Shaping a nanobody against a peptidylprolyl isomerase

Our target is a peptidylprolyl isomerase from Heterostelium pallidum, an enzyme of the kind that speeds rotation about the peptide bond preceding proline.

Target sequence: MGVDKVVIKAGNGIKPPKGVTVTVHYIGKLKDGTIFDNSIKKGVPYTFKLGFGKVIKGWDQGVAEMSVGEKAELTITPDLGYGARGIPGVIPGNSVLIFEVELITFK

The site is a largely aromatic pocket formed by the target's Y26, F36, Y46, V55, I56, W59, Y82 and F99. Around it lie D37, K42, K54 and a loop running from R85 to I91. Our binder is a nanobody, and both chains are numbered sequentially.

Starting nanobody: QVQLQESGGGLVQAGGSLRLSCAASGNVYSDDIFGWYRQAPGKEREFVAGIWLGRTFYADSVKGRFTISRDNAKNTVYLQMNSLKPEDTAVYYCAALRILDAYEYWGQGTQVTVSS

Predicted starting complex, target first:
């Protein structure tokens, strides 16, 4: 498993099943601490259909193990993130990604 | 969701200039990553230039000659191409990427041909 999860704040124990729409806040950073995305600063939570490849693989795997209200740190290996290509100018190739994620709700 | 339309390609002599435009429509966000890629015949598509939150990025082969910019009010991304070389001949594609999304949006491409 290329996603390591460390719980920061416990949730209620109710995990989102595959196929539900989840709503999260997150902060994404590189291993050196560089923040490349922050939904809280943008003021808009991120919503996606879980487990259907709508997001990078590390998120489909990591968020599925979270419960509602949980805040966790996900460490994602490059193969479950942006791979060897990265995102030119934003995320270098072969980057480990670190996300602090809060699962707000699902429906 | 996001649709991209390139324009501004054509035939130009070496040393000349062209400006490419990429009109973005649909659900476009200010923090979307826009980029230009190019593909010469028989070669893989390669990164040329990108722009994200006002920050610009360039392939080494075009640094100092190409400039990317974005007009947020018009949702249009530009590539100013100066000091063109025959090696710049390719189909140029505009692309848009949203961080975390698993997929990218691509335009149809515009041909740039640089004659010696």
């Amino acid at each position: 498993m290329g996603v390591d999860k460390v719980v920061i704040k416990a949730g209620n124990g109710i995990k989102p099943p595959k196929g539900v729409t989840v709503t999260v806040h997150y902060i994404g950073k590189l291993k050196d601490g560089t923040i490349f995305d922050n939904s809280i600063k943008k003021g808009v939570p991120y919503t996606f259909k879980l487990g259907f490849g709508k997001v990078i693989k590390g998120w489909d795997q990591g968020v599925a193990e979270m419960s509602v209200g949980e805040k966790a740190e996900l460490t994602i290996t490059p193969d479950l993130g942006y791979g060897a290509r990265g995102i030119p100018g934003v995320i270098p190739g072969n980057s480990v990604l670190i996300f602090e994620v809060e699962l707000i709700t699902f429906k | 969701q996001v649709q991209l339309q390139e324009s501004g390609g054509g035939l130009v002599q070496a040393g000349g200039s062209l400006r490419l435009s990429c009109a973005a429509s649909g659900n476009v966000y200010s923090d979307d990553i826009f980029g230009w890629y190019r593909q010469a015949p028989g070669k893989e598509r390669e990164f040329v230039a990108g722009i994200w939150l006002g920050r610009t990025f360039y392939a080494d082969s075009v640094k100092g000659r190409f400039t990317i910019s974005r007009d947020n009010a018009k949702n249009t991304v530009y590539l100013q191409m100066n000091s063109l070389k025959p090696e710049d001949t390719a189909v140029y594609y505009c692309a848009a990427l949203r961080i975390l999304d698993a997929y990218e949006y691509w335009g149809q491409g515009t041909q740039v041909t640089v004659s010696s």

The nanobody's CDR3 reaches into the pocket with I99 and L100, while its I33, F47, W52 and F57 meet the target's loop. Every structure and outcome we discuss is computed, not measured. We compare each variant with the reference, the best design so far, beginning with this one.

1. We start with I99P in CDR3, which is predicted to bind far more weakly. In the reference, this isoleucine rests against the target's F36 and D37; with proline, no reliable complex emerges. Proline shortens the side chain's reach and constrains the backbone, and either could matter.

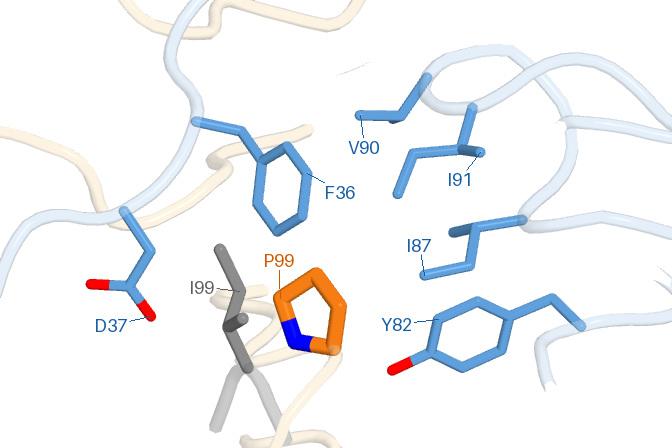
I99P beside target F36, D37 and Y82, with the old side chain gray, the new one orange and target residues blue. The close-ups each come from a single predicted structure, whose polar contacts are dashed; only those that persist from model to model count as bonds in the text.

2. With I33G + F57T + I99L, predicted binding is much weaker. The original side chains touch the target's I87 and V90, G89, and F36 and D37, respectively. The variant has no dependable placement. It probably gives up too much nonpolar surface, though we cannot apportion the blame.

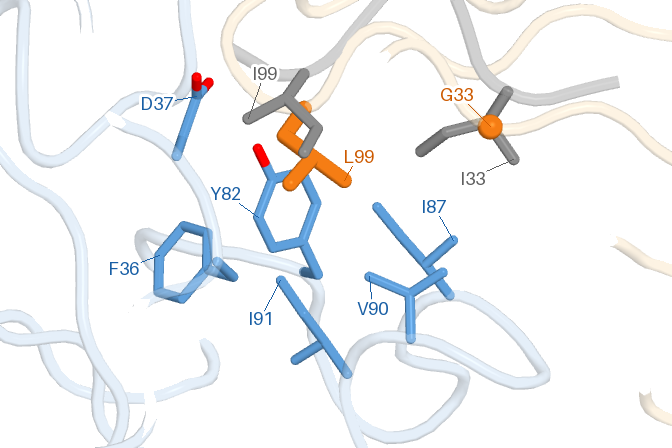
I99L and I33G with target F36, D37, I87 and V90.

3. For I99G, predicted affinity decreases sharply. Glycine has no side chain to lay against the target's F36 and D37, and the model cannot settle on a complex. Since both a rigid and a flexible replacement fail, isoleucine's nonpolar bulk and shape seem important.

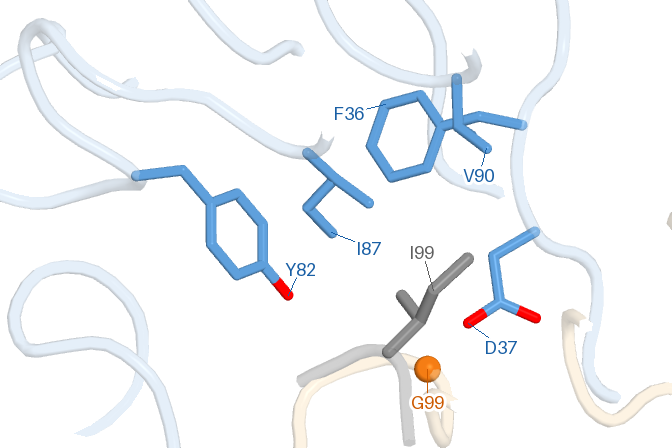
I99G with target F36, D37 and Y82.

4. F57L, in CDR2, is predicted to be harmful. The phenylalanine lies against the target's G89, and with leucine the binding geometry becomes uncertain. Glycine leaves its backbone exposed, which a flat ring may cover better than a branched chain does.

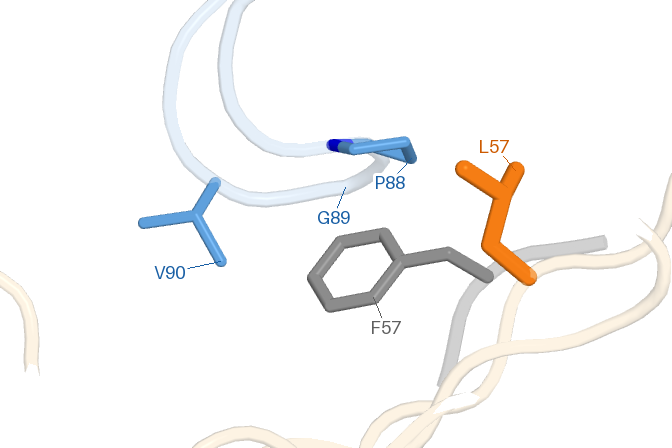
F57L with target P88, G89 and V90.

5. D31S + L100K is predicted to bind much more weakly. In CDR1, D31 forms a salt bridge with the target's K42, while L100 sits among the target's Y26, Y46, I56, W59 and F99. No trustworthy structure results. Burying a lysine there is probably costly, but the salt bridge is removed too.

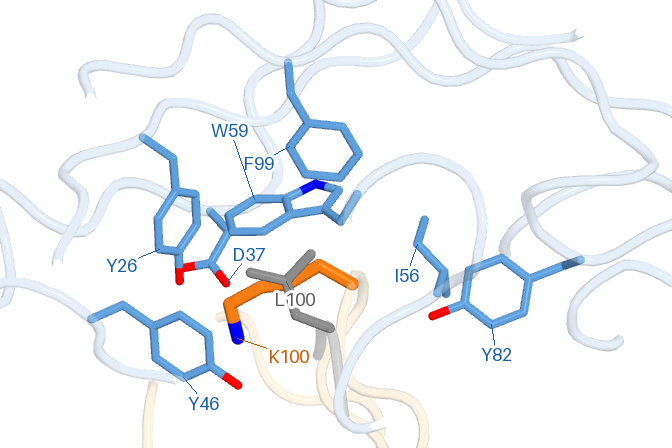
L100K with target Y26, Y46, I56, W59 and F99.

6. L100P is predicted to bind more tightly, and becomes the reference. Proline keeps leucine's backbone hydrogen bonds to the target's I56 and Y82. Its ring touches the target's Y26, Y46, W59 and now V55, giving up side-chain contact with I56 and F99. Next door, the binder's I99 gains a backbone hydrogen bond to target Y26 and contact with I87, while losing D37. Plausibly, this enzyme's pocket suits a proline ring, which also stiffens the loop.

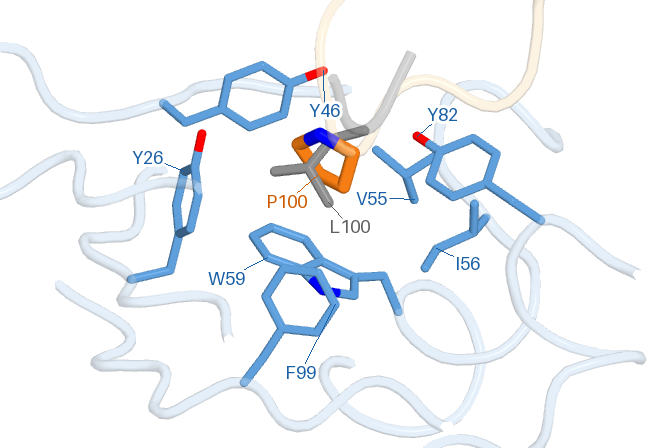
L100P with target Y26, Y46, V55, W59 and Y82.

7. Under F57V + R98K + P100E, predicted affinity decreases steeply. The reference has F57 on the target's G89, R98 against its Y46 and P100 in the pocket; the variant cannot be placed with confidence. A buried carboxylate is a likely culprit, although no mutation is isolated.

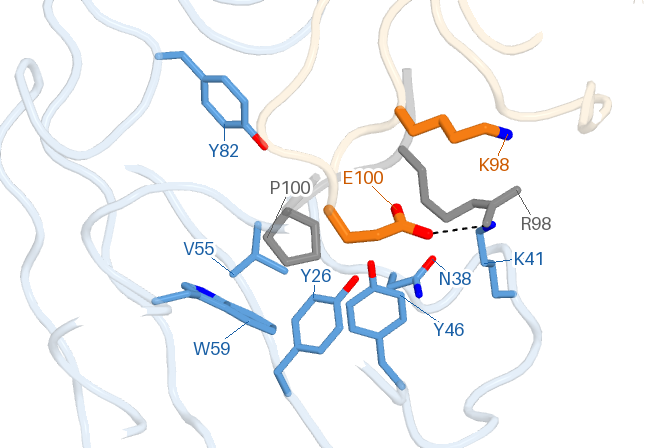
P100E and R98K with target Y26, Y46, W59 and Y82.

8. D101N is predicted to be helpful, so we carry it forward. Asparagine makes the same hydrogen bonds as aspartate, to the target's Y46 and, through its backbone, to Y82. The binder's Y103 also gains contact with target K54. A neutral amide may be cheaper than a charge to strip of water at the pocket's edge.

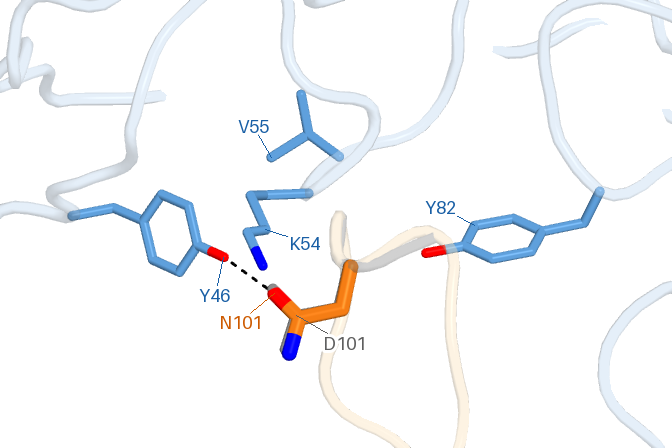
D101N with target Y46, K54, V55 and Y82.

9. With A102P, predicted binding is weaker. Alanine touches the target's V55 and makes a backbone hydrogen bond with K54. Proline adds contact with target I56 but, lacking an amide hydrogen, loses that bond. The binder's I99 also loses its bond to target Y26 and its contacts with Y82 and I91, suggesting that this version of the loop accommodates the ring poorly.

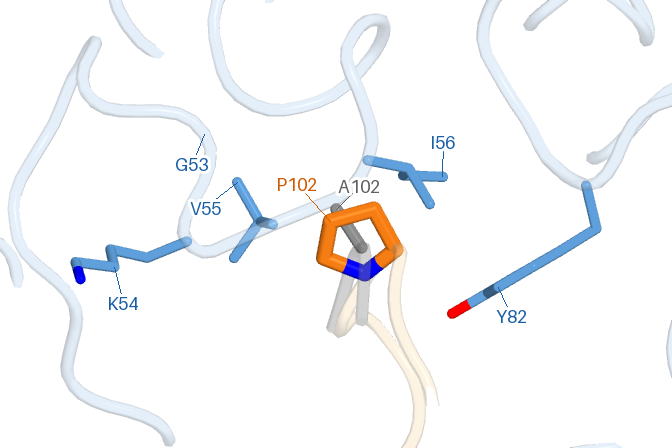
A102P with target K54, V55 and I56.

10. N101F + A102F + E104D is predicted to be very harmful. In the reference, N101 bonds to the target's Y46 and Y82, A102 bonds to K54, and E104 has no steady partner. We get no reliable complex. Adjacent phenylalanines may crowd the rim, but their effects cannot be separated from that of E104D.

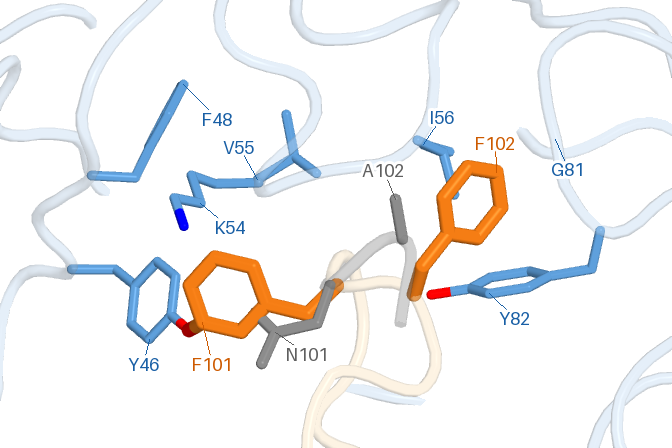
N101F and A102F with target Y46, K54, V55 and Y82.

11. For F57L + Y103W, predicted binding is far weaker. Yet leucine keeps contact with the target's G89 and adds P88, while tryptophan stays against K54 and gains a hydrogen bond to its backbone. These contacts do not explain the loss, though F57L is also unfavorable alone in variant 4.

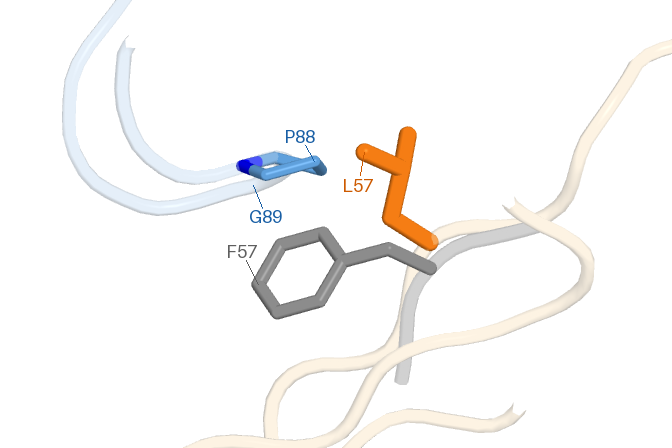
F57L with target P88 and G89.

12. With W52Y + L97R, predicted affinity increases, giving us a new reference. In CDR2, tyrosine keeps tryptophan's contact with the target's V90 and trades nonpolar contact with F36 for a hydrogen bond to its backbone. Arginine only grazes the target's Y82, G86 and I87, where leucine rests on I87. The binder's I99 regains target D37. The new hydrogen bond is an appealing explanation, but neither mutation is tested alone.

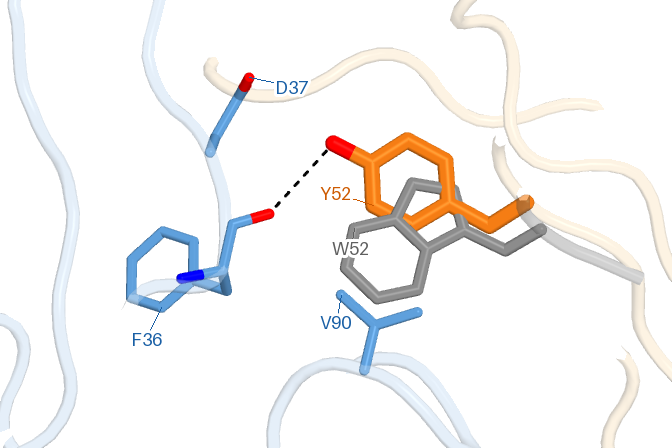
W52Y with target F36, D37 and V90.

13. A102L is predicted to bind more weakly. Leucine preserves the backbone bond to the target's K54 and the contact with V55, and even adds I56. Nothing here accounts for the decline, so an extra contact need not mean a better fit.

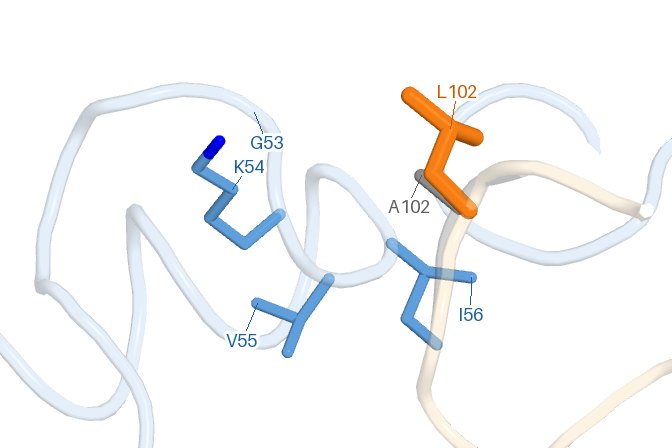
A102L with target K54, V55 and I56.

14. In CDR1, I33R is predicted to be harmful. Isoleucine touches the target's I87 and V90. Arginine keeps I87 and reaches P88, bonding to its backbone, but leaves V90, and the binder's I99 loses target I91 and F99. This nonpolar patch seems to prefer a compact hydrophobic partner.

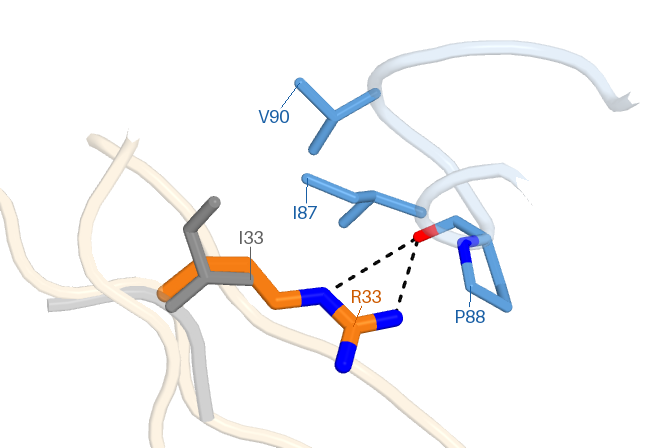
I33R with target I87, P88 and V90.

15. Predicted affinity decreases with N101D + A102I + Y103P. Aspartate retains the hydrogen bonds to the target's Y46 and Y82, and isoleucine adds contact with G53 and I56. Proline, however, only brushes target K54, which tyrosine leans on. The restored charge is a suspect given variant 8, but any of the mutations could contribute.

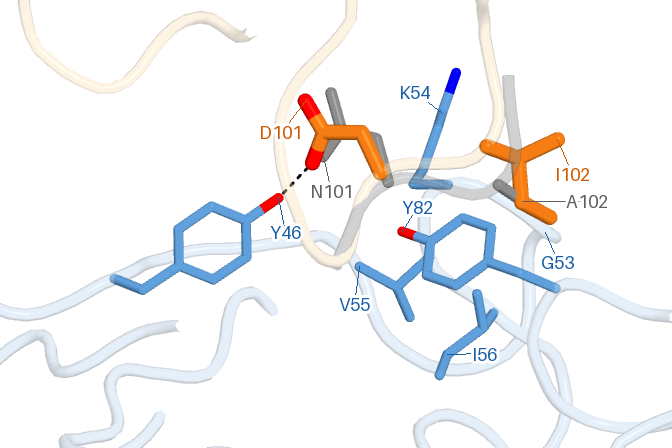
A102I and N101D with target Y46, G53, V55, I56 and Y82.

16. Y52F + F57Y + P100K is predicted to bind far more weakly. It removes the hydroxyl that can bond to the target's F36, adds one to the ring lying on G89 and V90, and replaces the pocket proline with a charge. The complex is left undefined. As in variant 5, the lysine is a plausible cause, though unproven.

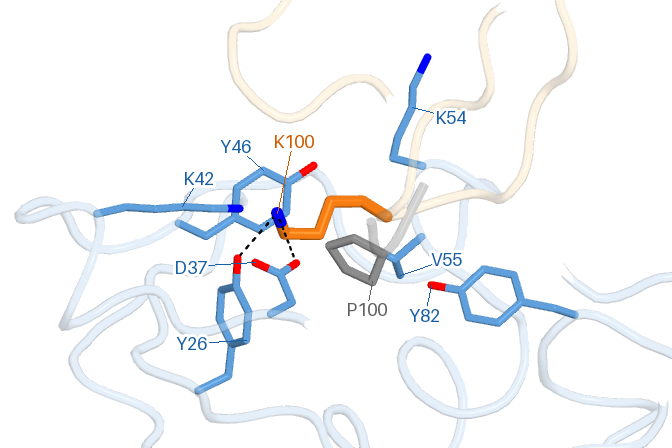
P100K with target Y26, Y46, V55 and Y82.

17. With F57V + R98L + P100W, predicted binding is much weaker. R98 has only a glancing contact with the target's Y82, but F57 covers its G89 and V90, and P100 nestles against its Y46, V55 and W59. No convincing arrangement emerges. Tryptophan may overfill the pocket, and valine may cover too little of the loop.

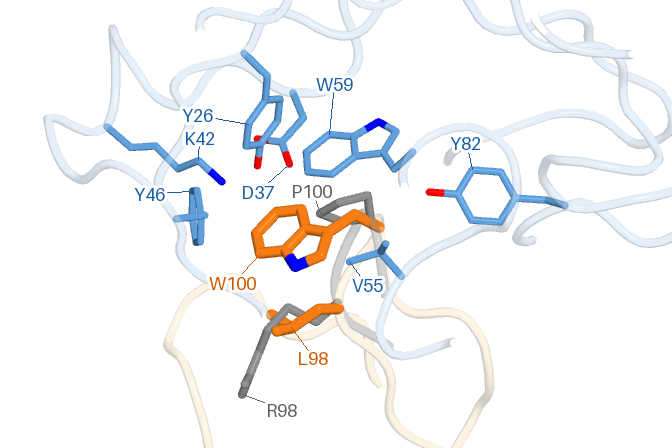
P100W and R98L with target Y26, Y46, W59 and Y82.

18. Y52F + P100L + N101I is predicted to be strongly harmful. Phenylalanine loses the bond to the target's F36. Leucine occupies the pocket without proline's backbone bond to Y82, and isoleucine gives up asparagine's bonds to Y46 and Y82. The binder's I99 shifts its backbone bond from target Y26 to Y82 and loses I87 and I91. This erosion of hydrogen bonding probably contributes to the result.

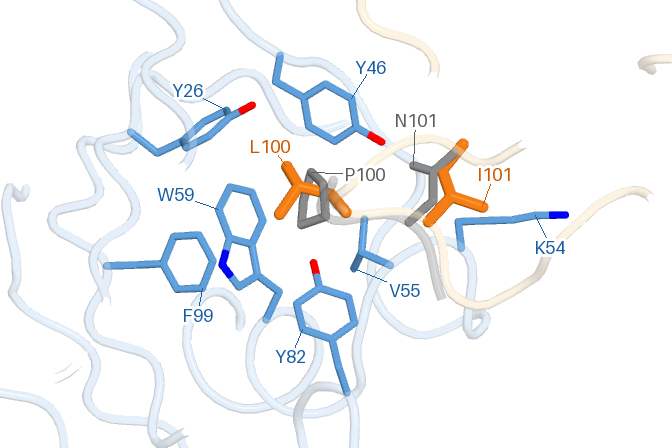
P100L and N101I with target Y26, Y46, W59 and Y82.

19. R98K + N101S + A102P is predicted to bind more tightly, and becomes the reference. Lysine trades a faint contact with the target's Y82 for a place near the like-charged K42, hardly an obvious benefit. Serine keeps the backbone bond to target Y82 but drops the bond to Y46. Proline loses the bond to target K54 while lying against K54, V55 and I56, and the binder's Y103 gains a bond to the backbone of G53. Unlike in variant 9, the binder's I99 keeps its hold. Perhaps the smaller serine lets the loop accommodate proline, but positions 52, 97 and 98 differ as well.

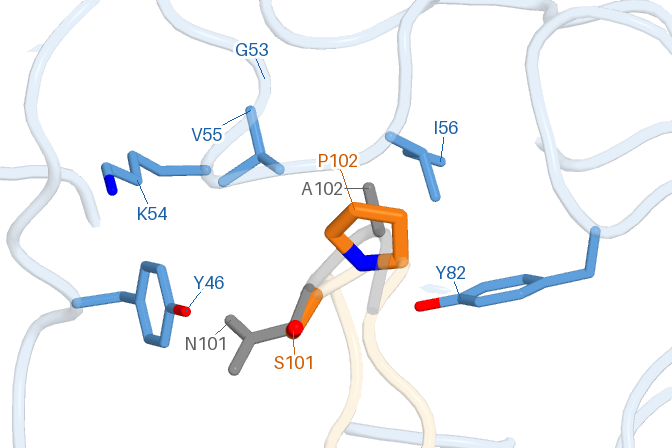
A102P and N101S with target Y46, G53, K54, V55 and I56.

That variant is our best overall. It carries W52Y + L97R + R98K + L100P + D101S + A102P relative to the start, and is predicted to bind far more tightly, with a confidently modeled interface.

Final nanobody: QVQLQESGGGLVQAGGSLRLSCAASGNVYSDDIFGWYRQAPGKEREFVAGIYLGRTFYADSVKGRFTISRDNAKNTVYLQMNSLKPEDTAVYYCAARKIPSPYEYWGQGTQVTVSS

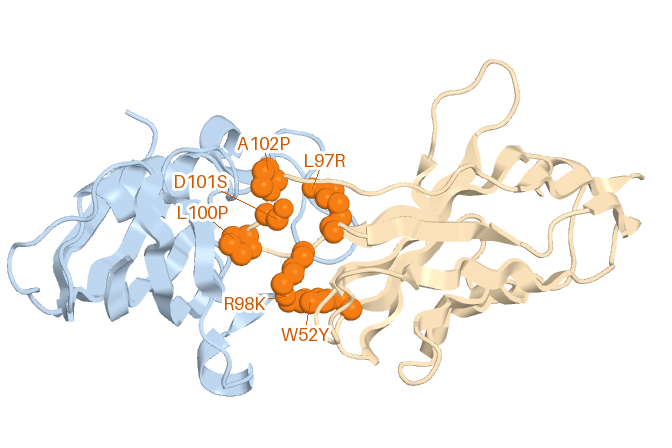
The whole final complex, with the target pale blue, the binder pale orange and side chains that differ from the start as orange spheres.

So what does this target want? The predictions favor a CDR3 anchored by isoleucine at 99, against the target's F36, Y82, I87 and I91, and proline at 100, against its Y46, V55 and W59. The backbone there should hydrogen-bond to the target's Y26, I56 and Y82. Binder position 101 does best small, neutral and polar. At 102, alanine is favored over leucine, and proline succeeds only alongside other changes.

Around that core, the predictions favor isoleucine at 33 and phenylalanine at 57 against the target's loop, and tyrosine at 103 beside its K54. Tyrosine at 52 and arginine at 97 are supported as a pair. The binder's D31 and E104 make salt bridges to target K42 and R85, though their value is never isolated. The predictions argue against replacing the binder's I99, shrinking F57 or putting a charge at 33, and every variant with a charge or tryptophan at 100, or a large hydrophobic side chain at 101 or 102, fares worse.